# Shaping an antibody against a yeast Myb-like domain

A helical surface that mixes hydrophobic side chains with charged and polar ones poses a chemical problem: a binder has to cover the nonpolar groups without stripping water from polar neighbors that it cannot pair with. Here that surface belonged to the Myb-like domain of the RNA polymerase I termination factor from Saccharomyces cerevisiae, and the binder was an antibody Fv.

Target sequence: KFTPSEENALDQFIEEYMKIRGLDRRQMCERIWSTDGVIRDGFWANISKVLPYRTRSSIYKHIRRKY

Starting design: VH: EVQLVESGGGLVQPGGSLRLSCAASGFSFFLYDMNWVRQAPGKGLEWVGEIITNFPSYTTHYAESVKGRFTISRDDSKNSLYLQMNSLKTEDTAVYYCARVSPFDFYPGPNPIYSDPWGQGTTVTVSS VL: DIVMTQTPLSLSVTPGQPASISCKSSQSLLNSEGKTKLNWVLQKPGQSPQRLIYEVSNRDSGVPDRFSGSGSGTDFTLKISRVEAEDVGVYYCMQSLKGLTFGQGTKLEIK

Predicted structure:
């Protein structure tokens, strides 16, 4: 289970990523739910850097449940 | 918009101390590694040190020329970066800049909006 | 430590003509994600440094397309296809893999 501070860190990363990529919320959700690598923009690689002690799988599952 | 504003520079005698600040705004400060870079009059850019976010902690590294005399710290709640300079020498005379390092590796994608600005700098003069 | 070596150190160019600046790193700048952390920075007279290029060839927002970066391994190049008066200043290559290390700078002047 992710702590409130971890959740805040991931949420702020997503907001920062949206700003840098020029994405609105719908477009961000589309990126989060892309499953087959059609969109290779590095989102999952970059967000995994925020909590380096967490696995990409655990971050992936958490983000998809929330968004 | 992203802004970095340095402050705290001034005139100080050799052996003295000075504390510089860098106020950040327009981005999620805690996500970024921060650096101090200086430029002596008429010279090129010289790295001073870094503070790397390693959630939930920090790691610092310094150039050999300042190691043991300078300390980098940050306060994420105030979006602020600091440089404590002790035992100052005349060769420390420079304009000091703070600079952020992006947490992102670039990957191709639609409409990337990416900029990584520097601050305006603050001048430190170490002179008798 | 990573050493960045830049050539030439000074360049005088007729407006409208191309310019090319070379940078060599003492070691690979490739990170664990396969990205090369080589940047180009311009400092115009009386101004703070501003980044032009990141990850070898990507232009920062607002940087004109007459600026292009290229390179691989340890050898990198910044090219300006047509130099304009506003391009004067000192150009630095900068690695951002381990701290920030700068080349000596190339002063670009208009003749």
């Amino acid at each position: 289970k992710f702590t409130p501070s971890e959740e805040n860190a991931l949420d702020q990363f997503i907001e920062e990523y949206m700003k840098i990529r020029g994405l609105d919320r719908r477009q961000m959700c589309e990126r989060i739910w892309s499953t087959d690598g059609v969109i290779r923009d590095g989102f999952w690689a970059n967000i995994s850097k925020v909590l380096p002690y967490r696995t990409r799988s655990s971050i992936y599952k958490h983000i998809r449940r929330k968004y | 918009e992203v802004q970095l504003v340095e402050s705290g520079g001034g005139l100080v005698q050799p052996g003295g101390s000075l504390r510089l600040s860098c106020a950040a705004s327009g981005f999620s400060f805690f996500l970024y590694d921060m650096n101090w870079v200086r430029q002596a009059p008429g010279k090129g850019l010289e790295w001073v040190g870094e503070i790397i976010t390693n959630f939930p902690s920090y790691t610092t590294h310094y150039a050999e020329s300042v190691k043991g005399r300078f300390t980098i710290s940050r306060d994420d709640s105030k979006n602020s970066l600091y440089l404590q300079m002790n035992s100052l020498k005349t060769e420390d005379t420079a304009v000091y800049y703070c600079a952020r390092v992006s947490p992102f590796d670039f990957y191709p994608g639609p409409n990337p909006i990416y900029s990584d600005p520097w601050g305006q700098g603050t001048t430190v003069t170490v002179s008798s | 430590d990573i050493v960045m070596t830049q050539t030439p150190l000074s360049l005088s160019v007729t407006p409208g003509q191309p310019a090319s600046i070379s940078c060599k790193s003492s070691q690979s700048l490739l990170n664990s994600e396969g990205k090369t952390k080589l940047n180009w920075v311009l400092q115009k007279p009386g101004q703070s440094p501003q980044r032009l290029i990141y990850e070898v060839s990507n232009r920062d927002s607002g940087v004109p397309d007459r600026f292009s970066g290229s390179g691989s391994g340890t050898d990198f190049t910044l090219k300006i296809s047509r130099v304009e008066a506003e391009d004067v200043g000192v150009y630095y290559c900068m690695q951002s893999l381990k701290g920030l290390t700068f080349g000596q700078g190339t002063k670009l002047e208009i003749k």

All structures and outcomes below were predicted by a model, and none came from experiment. A script chose the mutations, applying each set to the running best, which changed only when a variant ranked higher. Binder residues are marked heavy or light, and unmarked residues are the target's. Numbering runs sequentially along each chain and follows no antibody scheme.

## Step 1: heavy F55Y/D105E

Heavy Phe55, in CDR-H2, lay against Ser5, Glu6, Leu51 and Tyr53. Heavy Asp105, in CDR-H3, formed a salt bridge with Lys49 and a backbone hydrogen bond to Asn46. The variant ranked far lower than the start. It could not be placed reliably on the target, so the effects of the added hydroxyl and the longer acid could not be traced.

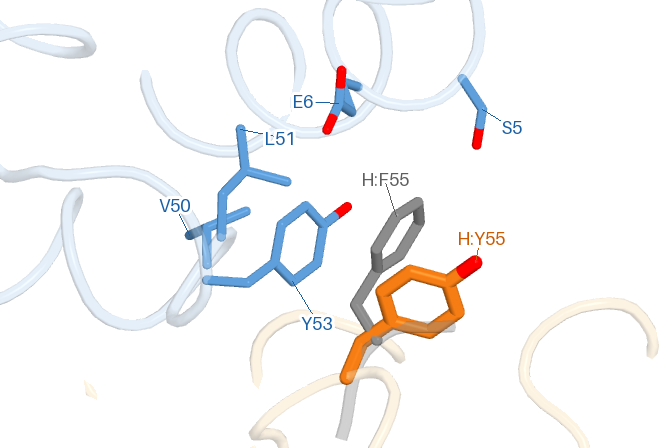
Heavy F55Y near Ser5, Glu6, Leu51 and Tyr53, with the old side chain gray, the new one orange and target residues blue. The close-ups each come from a single predicted structure, whose polar contacts are dashed; the description keeps to bonds found in a majority of the models.

## Step 2: heavy F55I and light E33Q

Isoleucine replaced the same heavy Phe55 ring, while light Glu33, which grazed Lys49, lost its charge. The ranking hardly moved. Heavy Ile55 only brushed Ala9, Val50 and Tyr53, but heavy Phe106 gained contact with Phe13 and Tyr17, perhaps compensating.

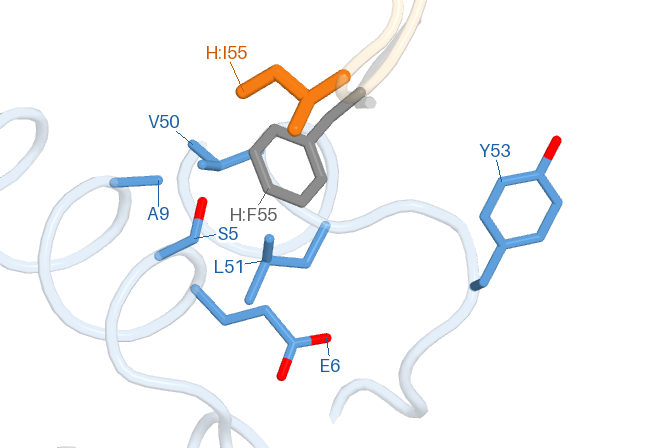
Heavy F55I with Ala9, Val50, Leu51 and Tyr53.

## Step 3: heavy S28L/N54Y

Heavy Ser28, in CDR-H1, hydrogen-bonded to Gln12 and, through its backbone, to Glu16; heavy Asn54 had no stable partner. The calculation showed no real preference. Heavy Leu28 rested against Gln12 and Glu16, and heavy Tyr54 reached Pro52, so new packing may have offset the lost hydrogen bonds.

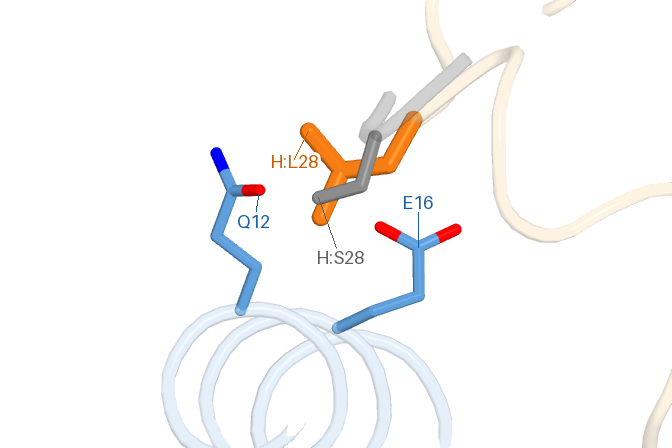
Heavy S28L beside Gln12 and Glu16.

## Step 4: heavy S28R/L31M

Both mutations lengthened CDR-H1 side chains: heavy Ser28, bonded to Gln12 and Glu16, and heavy Leu31, seated against Phe13, Glu16 and Val50. The calculation strongly disfavored the pair and gave no dependable complex. Crowding against the helix was possible, but neither mutation could be singled out.

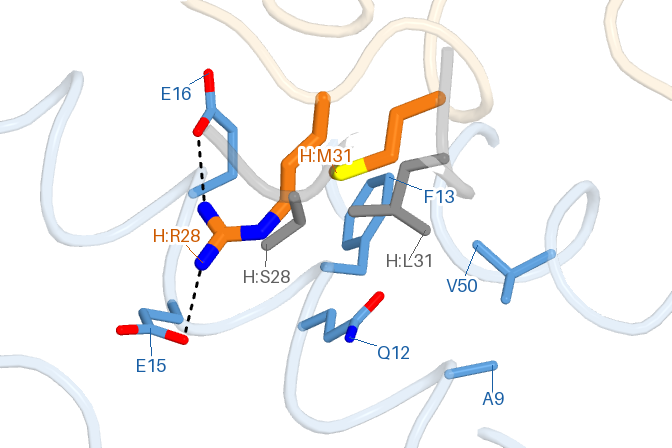
Heavy S28R/L31M with Gln12, Phe13, Glu16 and Val50.

## Step 5: heavy L31V/Y107D

Heavy Leu31, against Phe13, Glu16 and Val50, was shortened. An acid replaced heavy Tyr107, which covered Asp41 and Gly42 and bonded through its backbone to Arg21. This design ranked lower. Heavy Val31 no longer reached Val50, heavy Asp107 only skimmed Arg40 and Asp41, and heavy Asp105 lost its salt bridge. Looser contact at either mutated site could have been responsible.

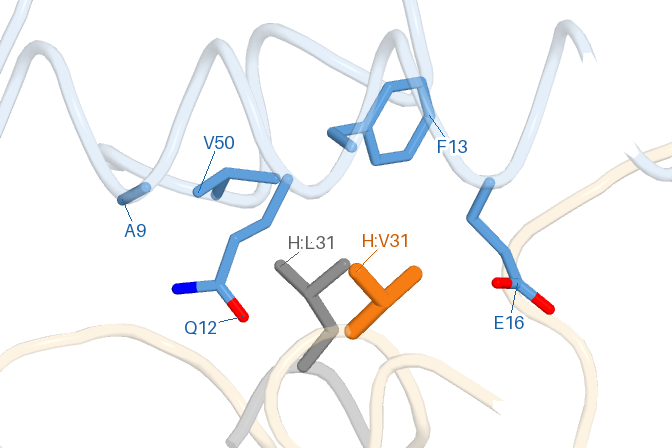
Heavy L31V among Gln12, Phe13, Glu16 and Val50.

## Step 6: heavy F30L/D33L/Y107N

Heavy Phe30 leaned on Ala9 and Gln12, heavy Asp33 had no lasting target contact, and heavy Tyr107 lay over Asp41 and Gly42. The triple mutant ranked far higher and became the running best.

Heavy Leu30 kept the ring's partners, and heavy Leu33 stayed off the target. Heavy Asn107 retained the bond to Arg21 and added hydrogen bonds to the backbones of Arg40 and Asp41, while heavy Phe104 gained contact with Lys49. A small amide plausibly suited the exposed peptide groups of this target loop, although the credit could not be divided among the mutations.

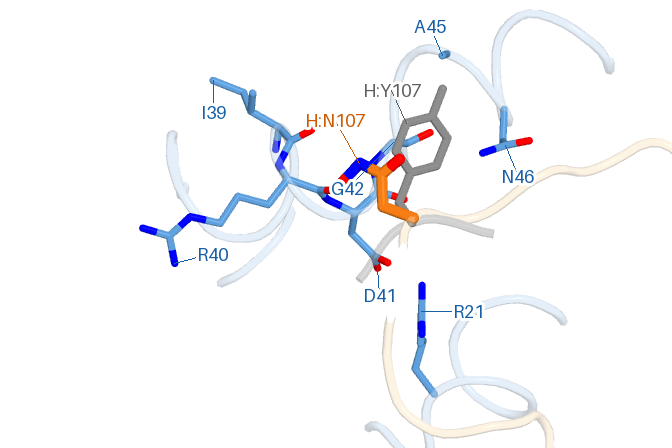
Heavy Y107N with Arg21, Arg40, Asp41 and Gly42.

## Step 7: heavy F55W/Y114R

Heavy Phe55 now contacted Ser5, Glu6 and Leu51, and heavy Tyr114 just reached Ile20. Their replacement was disfavored by the calculation. Heavy Arg114 formed a salt bridge with Glu16, but heavy Ser28 lost a hydrogen bond to that acid, and heavy Trp55 merely grazed Ser5 and Tyr53. The indole may have been too bulky to settle in.

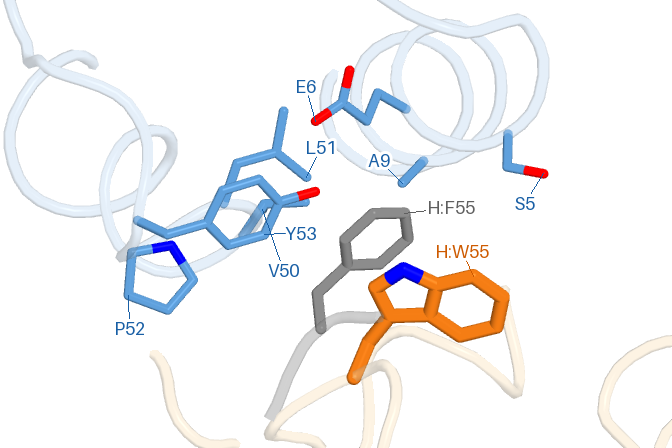
Heavy F55W near Ser5, Glu6, Leu51 and Tyr53.

## Step 8: heavy G109P and light S96D

Heavy Gly109 made glancing contact with Arg21, and light Ser96 had no regular target partner. The calculation favored this pair, and both mutations were carried forward. Neither new residue added a contact itself. Instead, heavy Pro108 took over the backbone bond to Arg21 from heavy Asn107, and heavy Pro110 settled against Ile20. Proline restricts backbone rotation, so it may have steadied CDR-H3, though the light mutation could also have contributed.

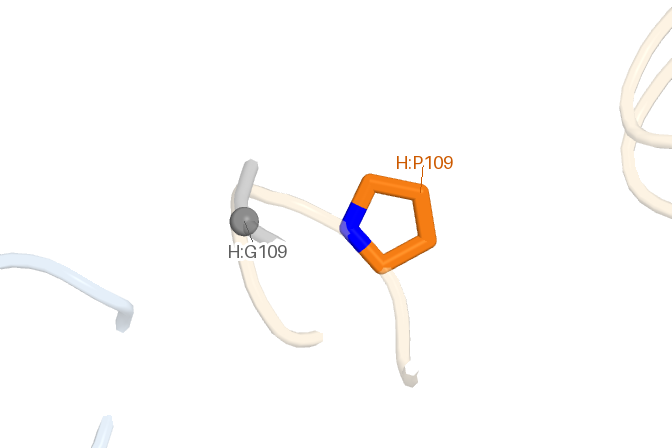
Heavy G109P, with the old binder laid onto the new pose.

## Step 9: heavy N54L/Y58S

In CDR-H2, heavy Asn54 lightly touched Pro52 and Tyr53, while heavy Tyr58 made no persistent contact. The result ranked slightly lower. Neither new side chain engaged the target, and heavy Tyr114 exchanged a hydrogen bond to Glu16 for contact with Lys19. These small losses may have accounted for the small decline.

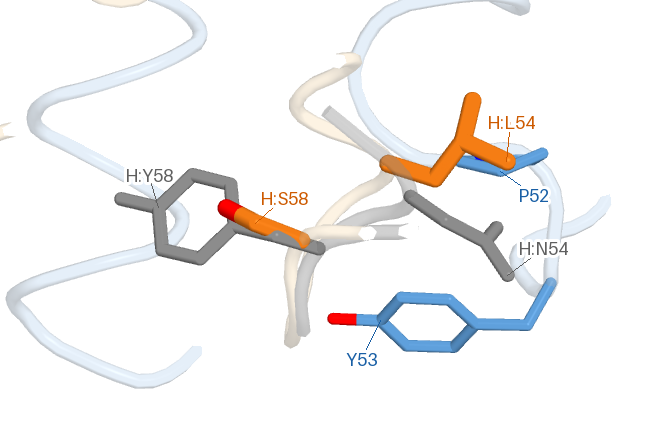
Heavy N54L/Y58S with Pro52 and Tyr53.

## Step 10: heavy L31M/P109G

Methionine replaced heavy Leu31 against Phe13, Glu16 and Val50, and heavy Pro109, at the edge of Arg21, reverted to glycine. This combination ranked far lower. Heavy Met31 kept Phe13 and Val50 but traded Glu16 for Ala9 and Gln12. CDR-H3 lost bonds to Lys49 and the packing of heavy Pro108 on Arg21. Both mutations added flexibility, and either might have unsettled the fit.

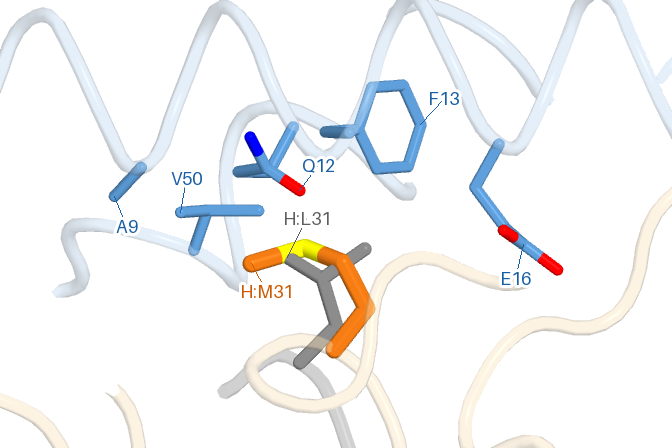
Heavy L31M among Ala9, Gln12, Phe13, Glu16 and Val50.

## Step 11: heavy L30A/F55Y/P56A

Heavy Leu30 covered Ala9 and Gln12, heavy Phe55 met Ser5, Glu6 and Leu51, and heavy Pro56 brushed Tyr53. The calculation disfavored the set. Heavy Tyr55 gained a hydrogen bond to Ser5, but heavy Ala30 scarcely reached Gln12, and heavy Ser28 lost bonds to Gln12 and Glu16. A loosened CDR-H1 may have outweighed the new bond.

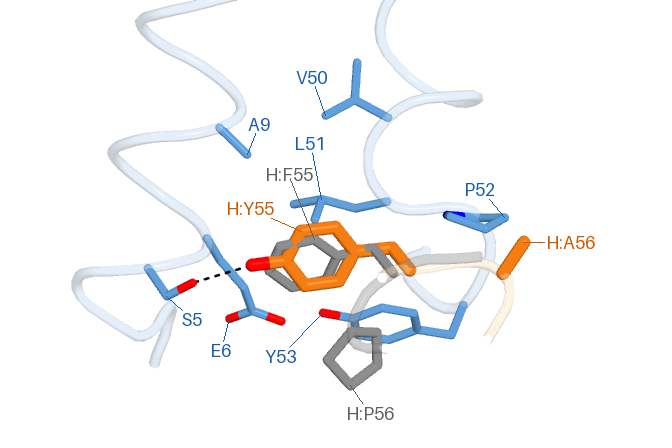
Heavy F55Y/P56A beside Ser5, Leu51 and Tyr53.

## Step 12: heavy N54F/P110V and light E33F

Heavy Asn54 skirted Pro52 and Tyr53, heavy Pro110 rested on Ile20, and light Glu33 now formed a salt bridge with Lys49. With all three replaced, the design ranked lower. Light Phe33 lay against Ala45 and Asn46, heavy Val110 still met Ile20, and heavy Phe54 hardly reached Ser5. The new rings apparently did not repay the lost bridge and the reduced packing by heavy Phe55 and heavy Pro108.

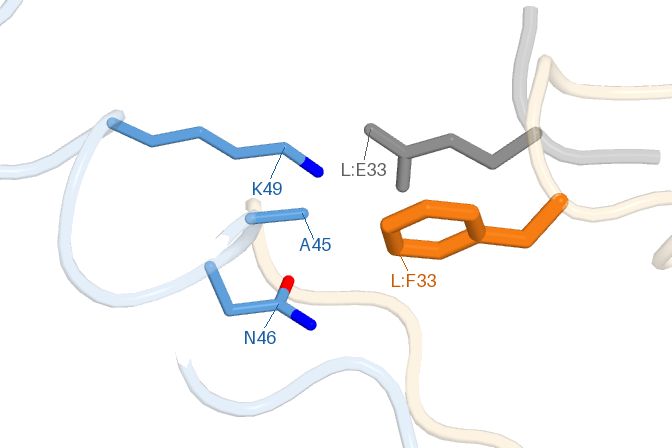
Light E33F with Ala45, Asn46 and Lys49.

## Step 13: heavy L30K/Y32D/F104N

Heavy Leu30 sat on Ala9 and Gln12, heavy Tyr32 hydrogen-bonded to Glu16, and heavy Phe104 nestled among Phe13, Asn46, Lys49 and Val50. The variant was heavily disfavored, and no trustworthy pose emerged. Removing hydrophobic surface and placing an acid beside Glu16 were both plausible causes.

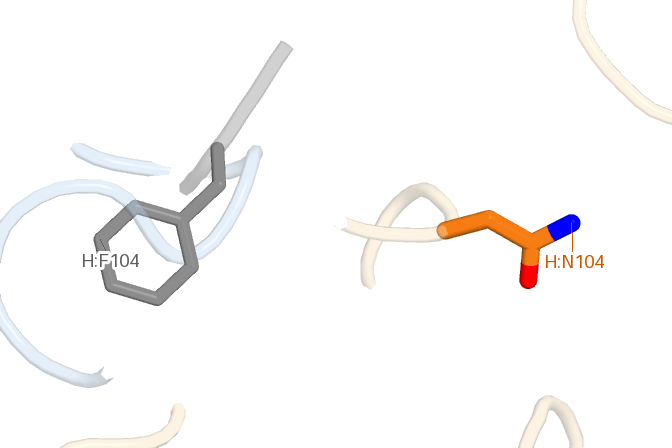
Heavy F104N, with the old binder superimposed on the new pose.

## Step 14: heavy I52T/Y58S

Neither heavy Ile52 nor heavy Tyr58 consistently touched the target, and both became smaller and more polar. The design ranked higher and took over as the running best. The contacts did not explain why, since the new residues also stayed off the target. Heavy Y58S had accompanied a slight decline in step 9, which hinted at a role for heavy Thr52 or the combination.

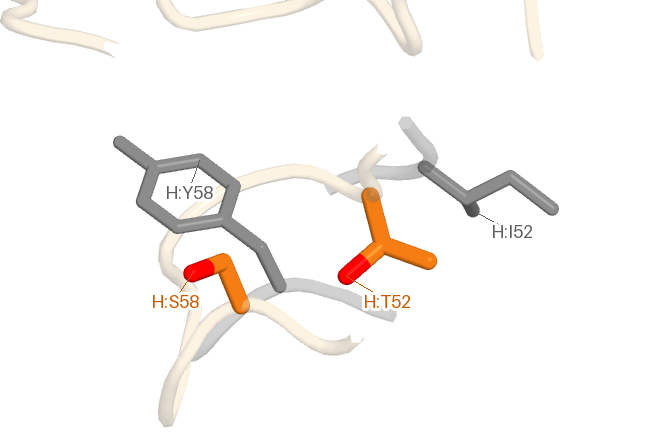
Close-up of heavy I52T/Y58S.

## Step 15: heavy D105S/D116E

Heavy Asp105 paired with Lys49 and bonded through its backbone to Asn46; heavy Asp116 had no steady partner on the target. The variant ranked about level with the running best. Heavy Ser105 kept the backbone bond without the salt bridge, suggesting that this ion pair was dispensable. Surface charges often gain little by exchanging water for each other.

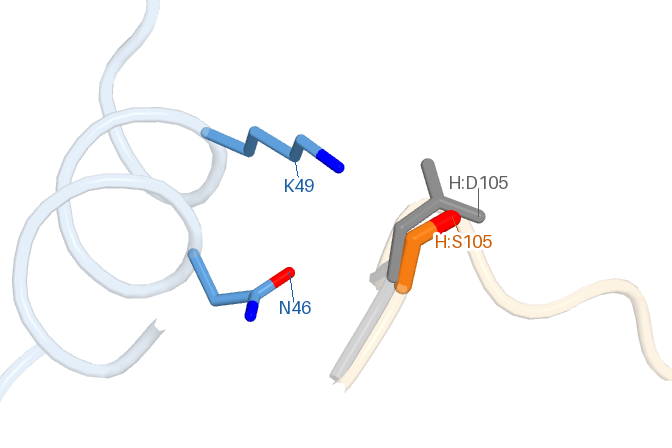
Heavy D105S beside Asn46 and Lys49.

## Step 16: heavy P103K/P109T

Heavy Pro103 and heavy Pro109 made backbone hydrogen bonds to Lys49 and Arg21, respectively. Replacing them was neither favored nor disfavored. Heavy Lys103 kept its bond and engaged Lys49 further, whereas heavy Thr109 and heavy Pro108 let go of Arg21. The gains and losses may have canceled.

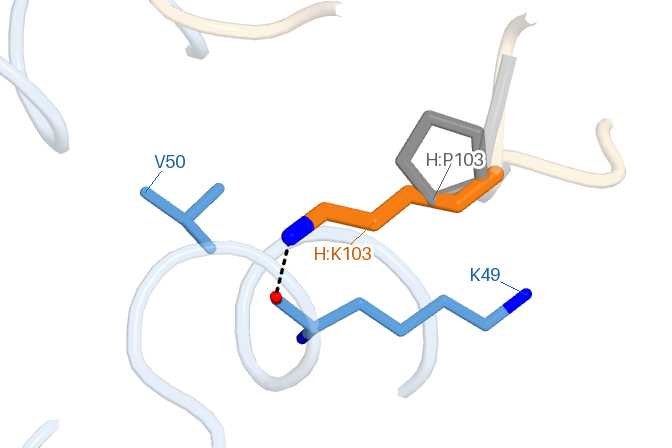
Heavy P103K with Lys49 and Val50.

## Step 17: heavy S28N/P109W

Larger residues replaced heavy Ser28, hydrogen-bonded to Gln12 and Glu16, and heavy Pro109, whose backbone bonded to Arg21. The ranking was essentially unchanged. Heavy Asn28 reached Glu15, and heavy Trp109 spread over Tyr17, Ile20 and Arg21. However, CDR-H3 gave up backbone bonds to Arg21 and Asp41, which may have offset the extra packing.

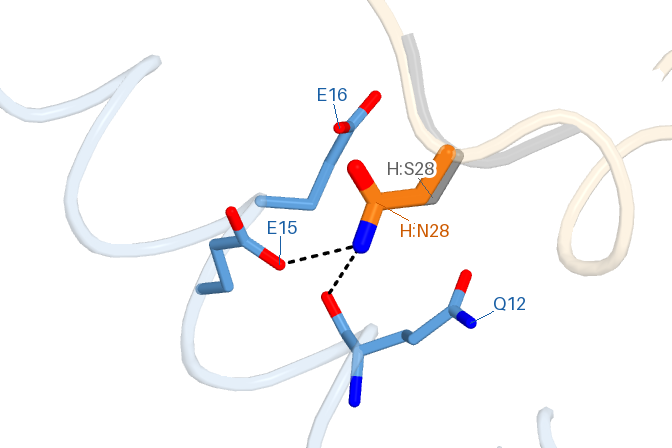
Heavy S28N near Gln12, Glu15 and Glu16.

## Step 18: heavy D105K/F106K

Lysines replaced heavy Asp105, the partner of Lys49, and heavy Phe106, which lay among Phe13, Tyr17, Ile20 and Asn46. The design ranked far lower. Heavy Lys105 kept only the backbone bond to Asn46, and heavy Lys106 left the hydrophobic patch for the backbone of Arg40. Since serine had been tolerated at heavy position 105, the lost aromatic packing or positive charge near Lys49 seemed likelier causes than the missing salt bridge.

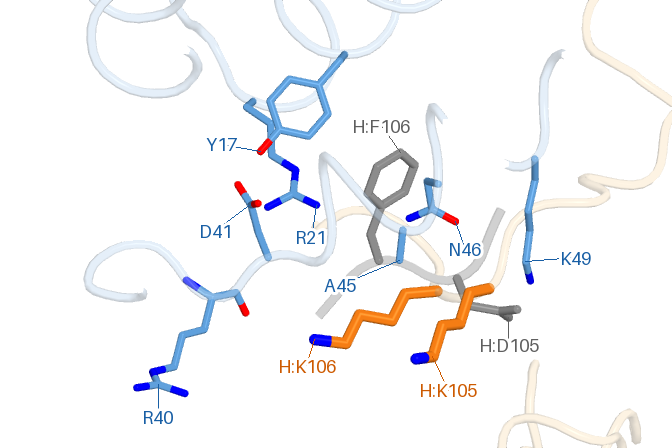
Heavy D105K/F106K with Tyr17, Arg40, Asn46 and Lys49.

## Step 19: heavy P103R/N107D and light E33D

Heavy Pro103 and heavy Asn107 bonded through their backbones to Lys49 and Asp41, respectively, and light Glu33 paired with Lys49. The calculation rated the variant about the same. Both backbone bonds survived, probably because they required no particular side chain. Heavy Arg103 added contact with Lys49, perhaps balancing the salt bridges lost there.

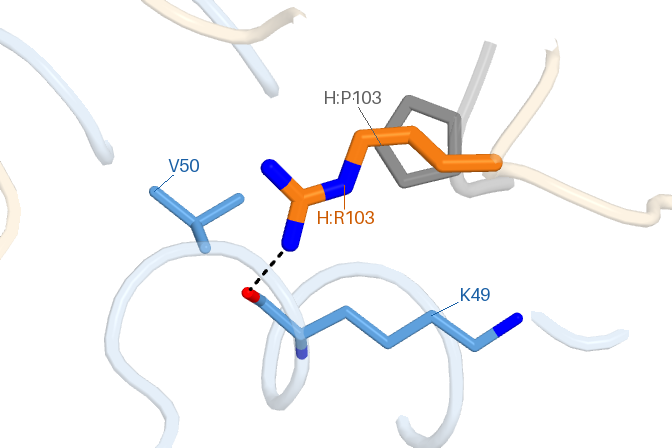
Heavy P103R beside Lys49 and Val50.

## The resulting design

The overall best came from step 14 and carried heavy F30L/D33L/I52T/Y58S/Y107N/G109P and light S96D. It ranked far higher than the start, and its interface was predicted with confidence.

Final design: VH: EVQLVESGGGLVQPGGSLRLSCAASGFSFLLYLMNWVRQAPGKGLEWVGEITTNFPSSTTHYAESVKGRFTISRDDSKNSLYLQMNSLKTEDTAVYYCARVSPFDFNPPPNPIYSDPWGQGTTVTVSS VL: DIVMTQTPLSLSVTPGQPASISCKSSQSLLNSEGKTKLNWVLQKPGQSPQRLIYEVSNRDSGVPDRFSGSGSGTDFTLKISRVEAEDVGVYYCMQDLKGLTFGQGTKLEIK

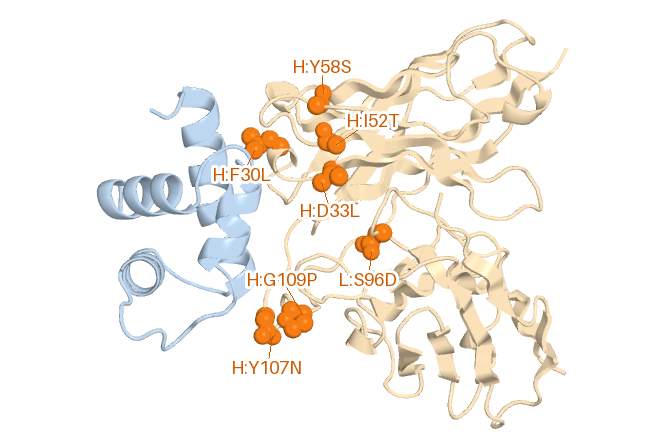
The whole final complex, with the target pale blue, the binder pale orange and the side chains that differ from the start as orange spheres.

## What this target wants from a binder

The predictions favored a hydrophobic center bordered by hydrogen bonds, though every step combined mutations, so single-position preferences remained inferences. At the center, the rings of heavy Phe104 and heavy Phe106 covered Phe13, Tyr17, Ile20 and Val50, assisted by heavy Leu31. Heavy Leu30 covered Ala9 and Gln12, and heavy Phe55 lay against Leu51 and Tyr53, where isoleucine was also tolerated.

At the rim, the favored design used heavy Ser28 and heavy Tyr32 as hydrogen-bond partners for Gln12 and Glu16. A small polar residue at heavy position 107, followed by a proline-rich stretch, presented backbone groups to Asp41 and Arg21, although heavy position 109 also accepted threonine or tryptophan. The salt bridges from heavy Asp105 and light Glu33 to Lys49 appeared optional.

The changes to avoid were those found in disfavored designs: polar or charged residues at heavy positions 104 and 106, methionine or valine at heavy 31, alanine or lysine at heavy 30, rings larger than phenylalanine's at heavy 55, and an acid at heavy 32, facing Glu16.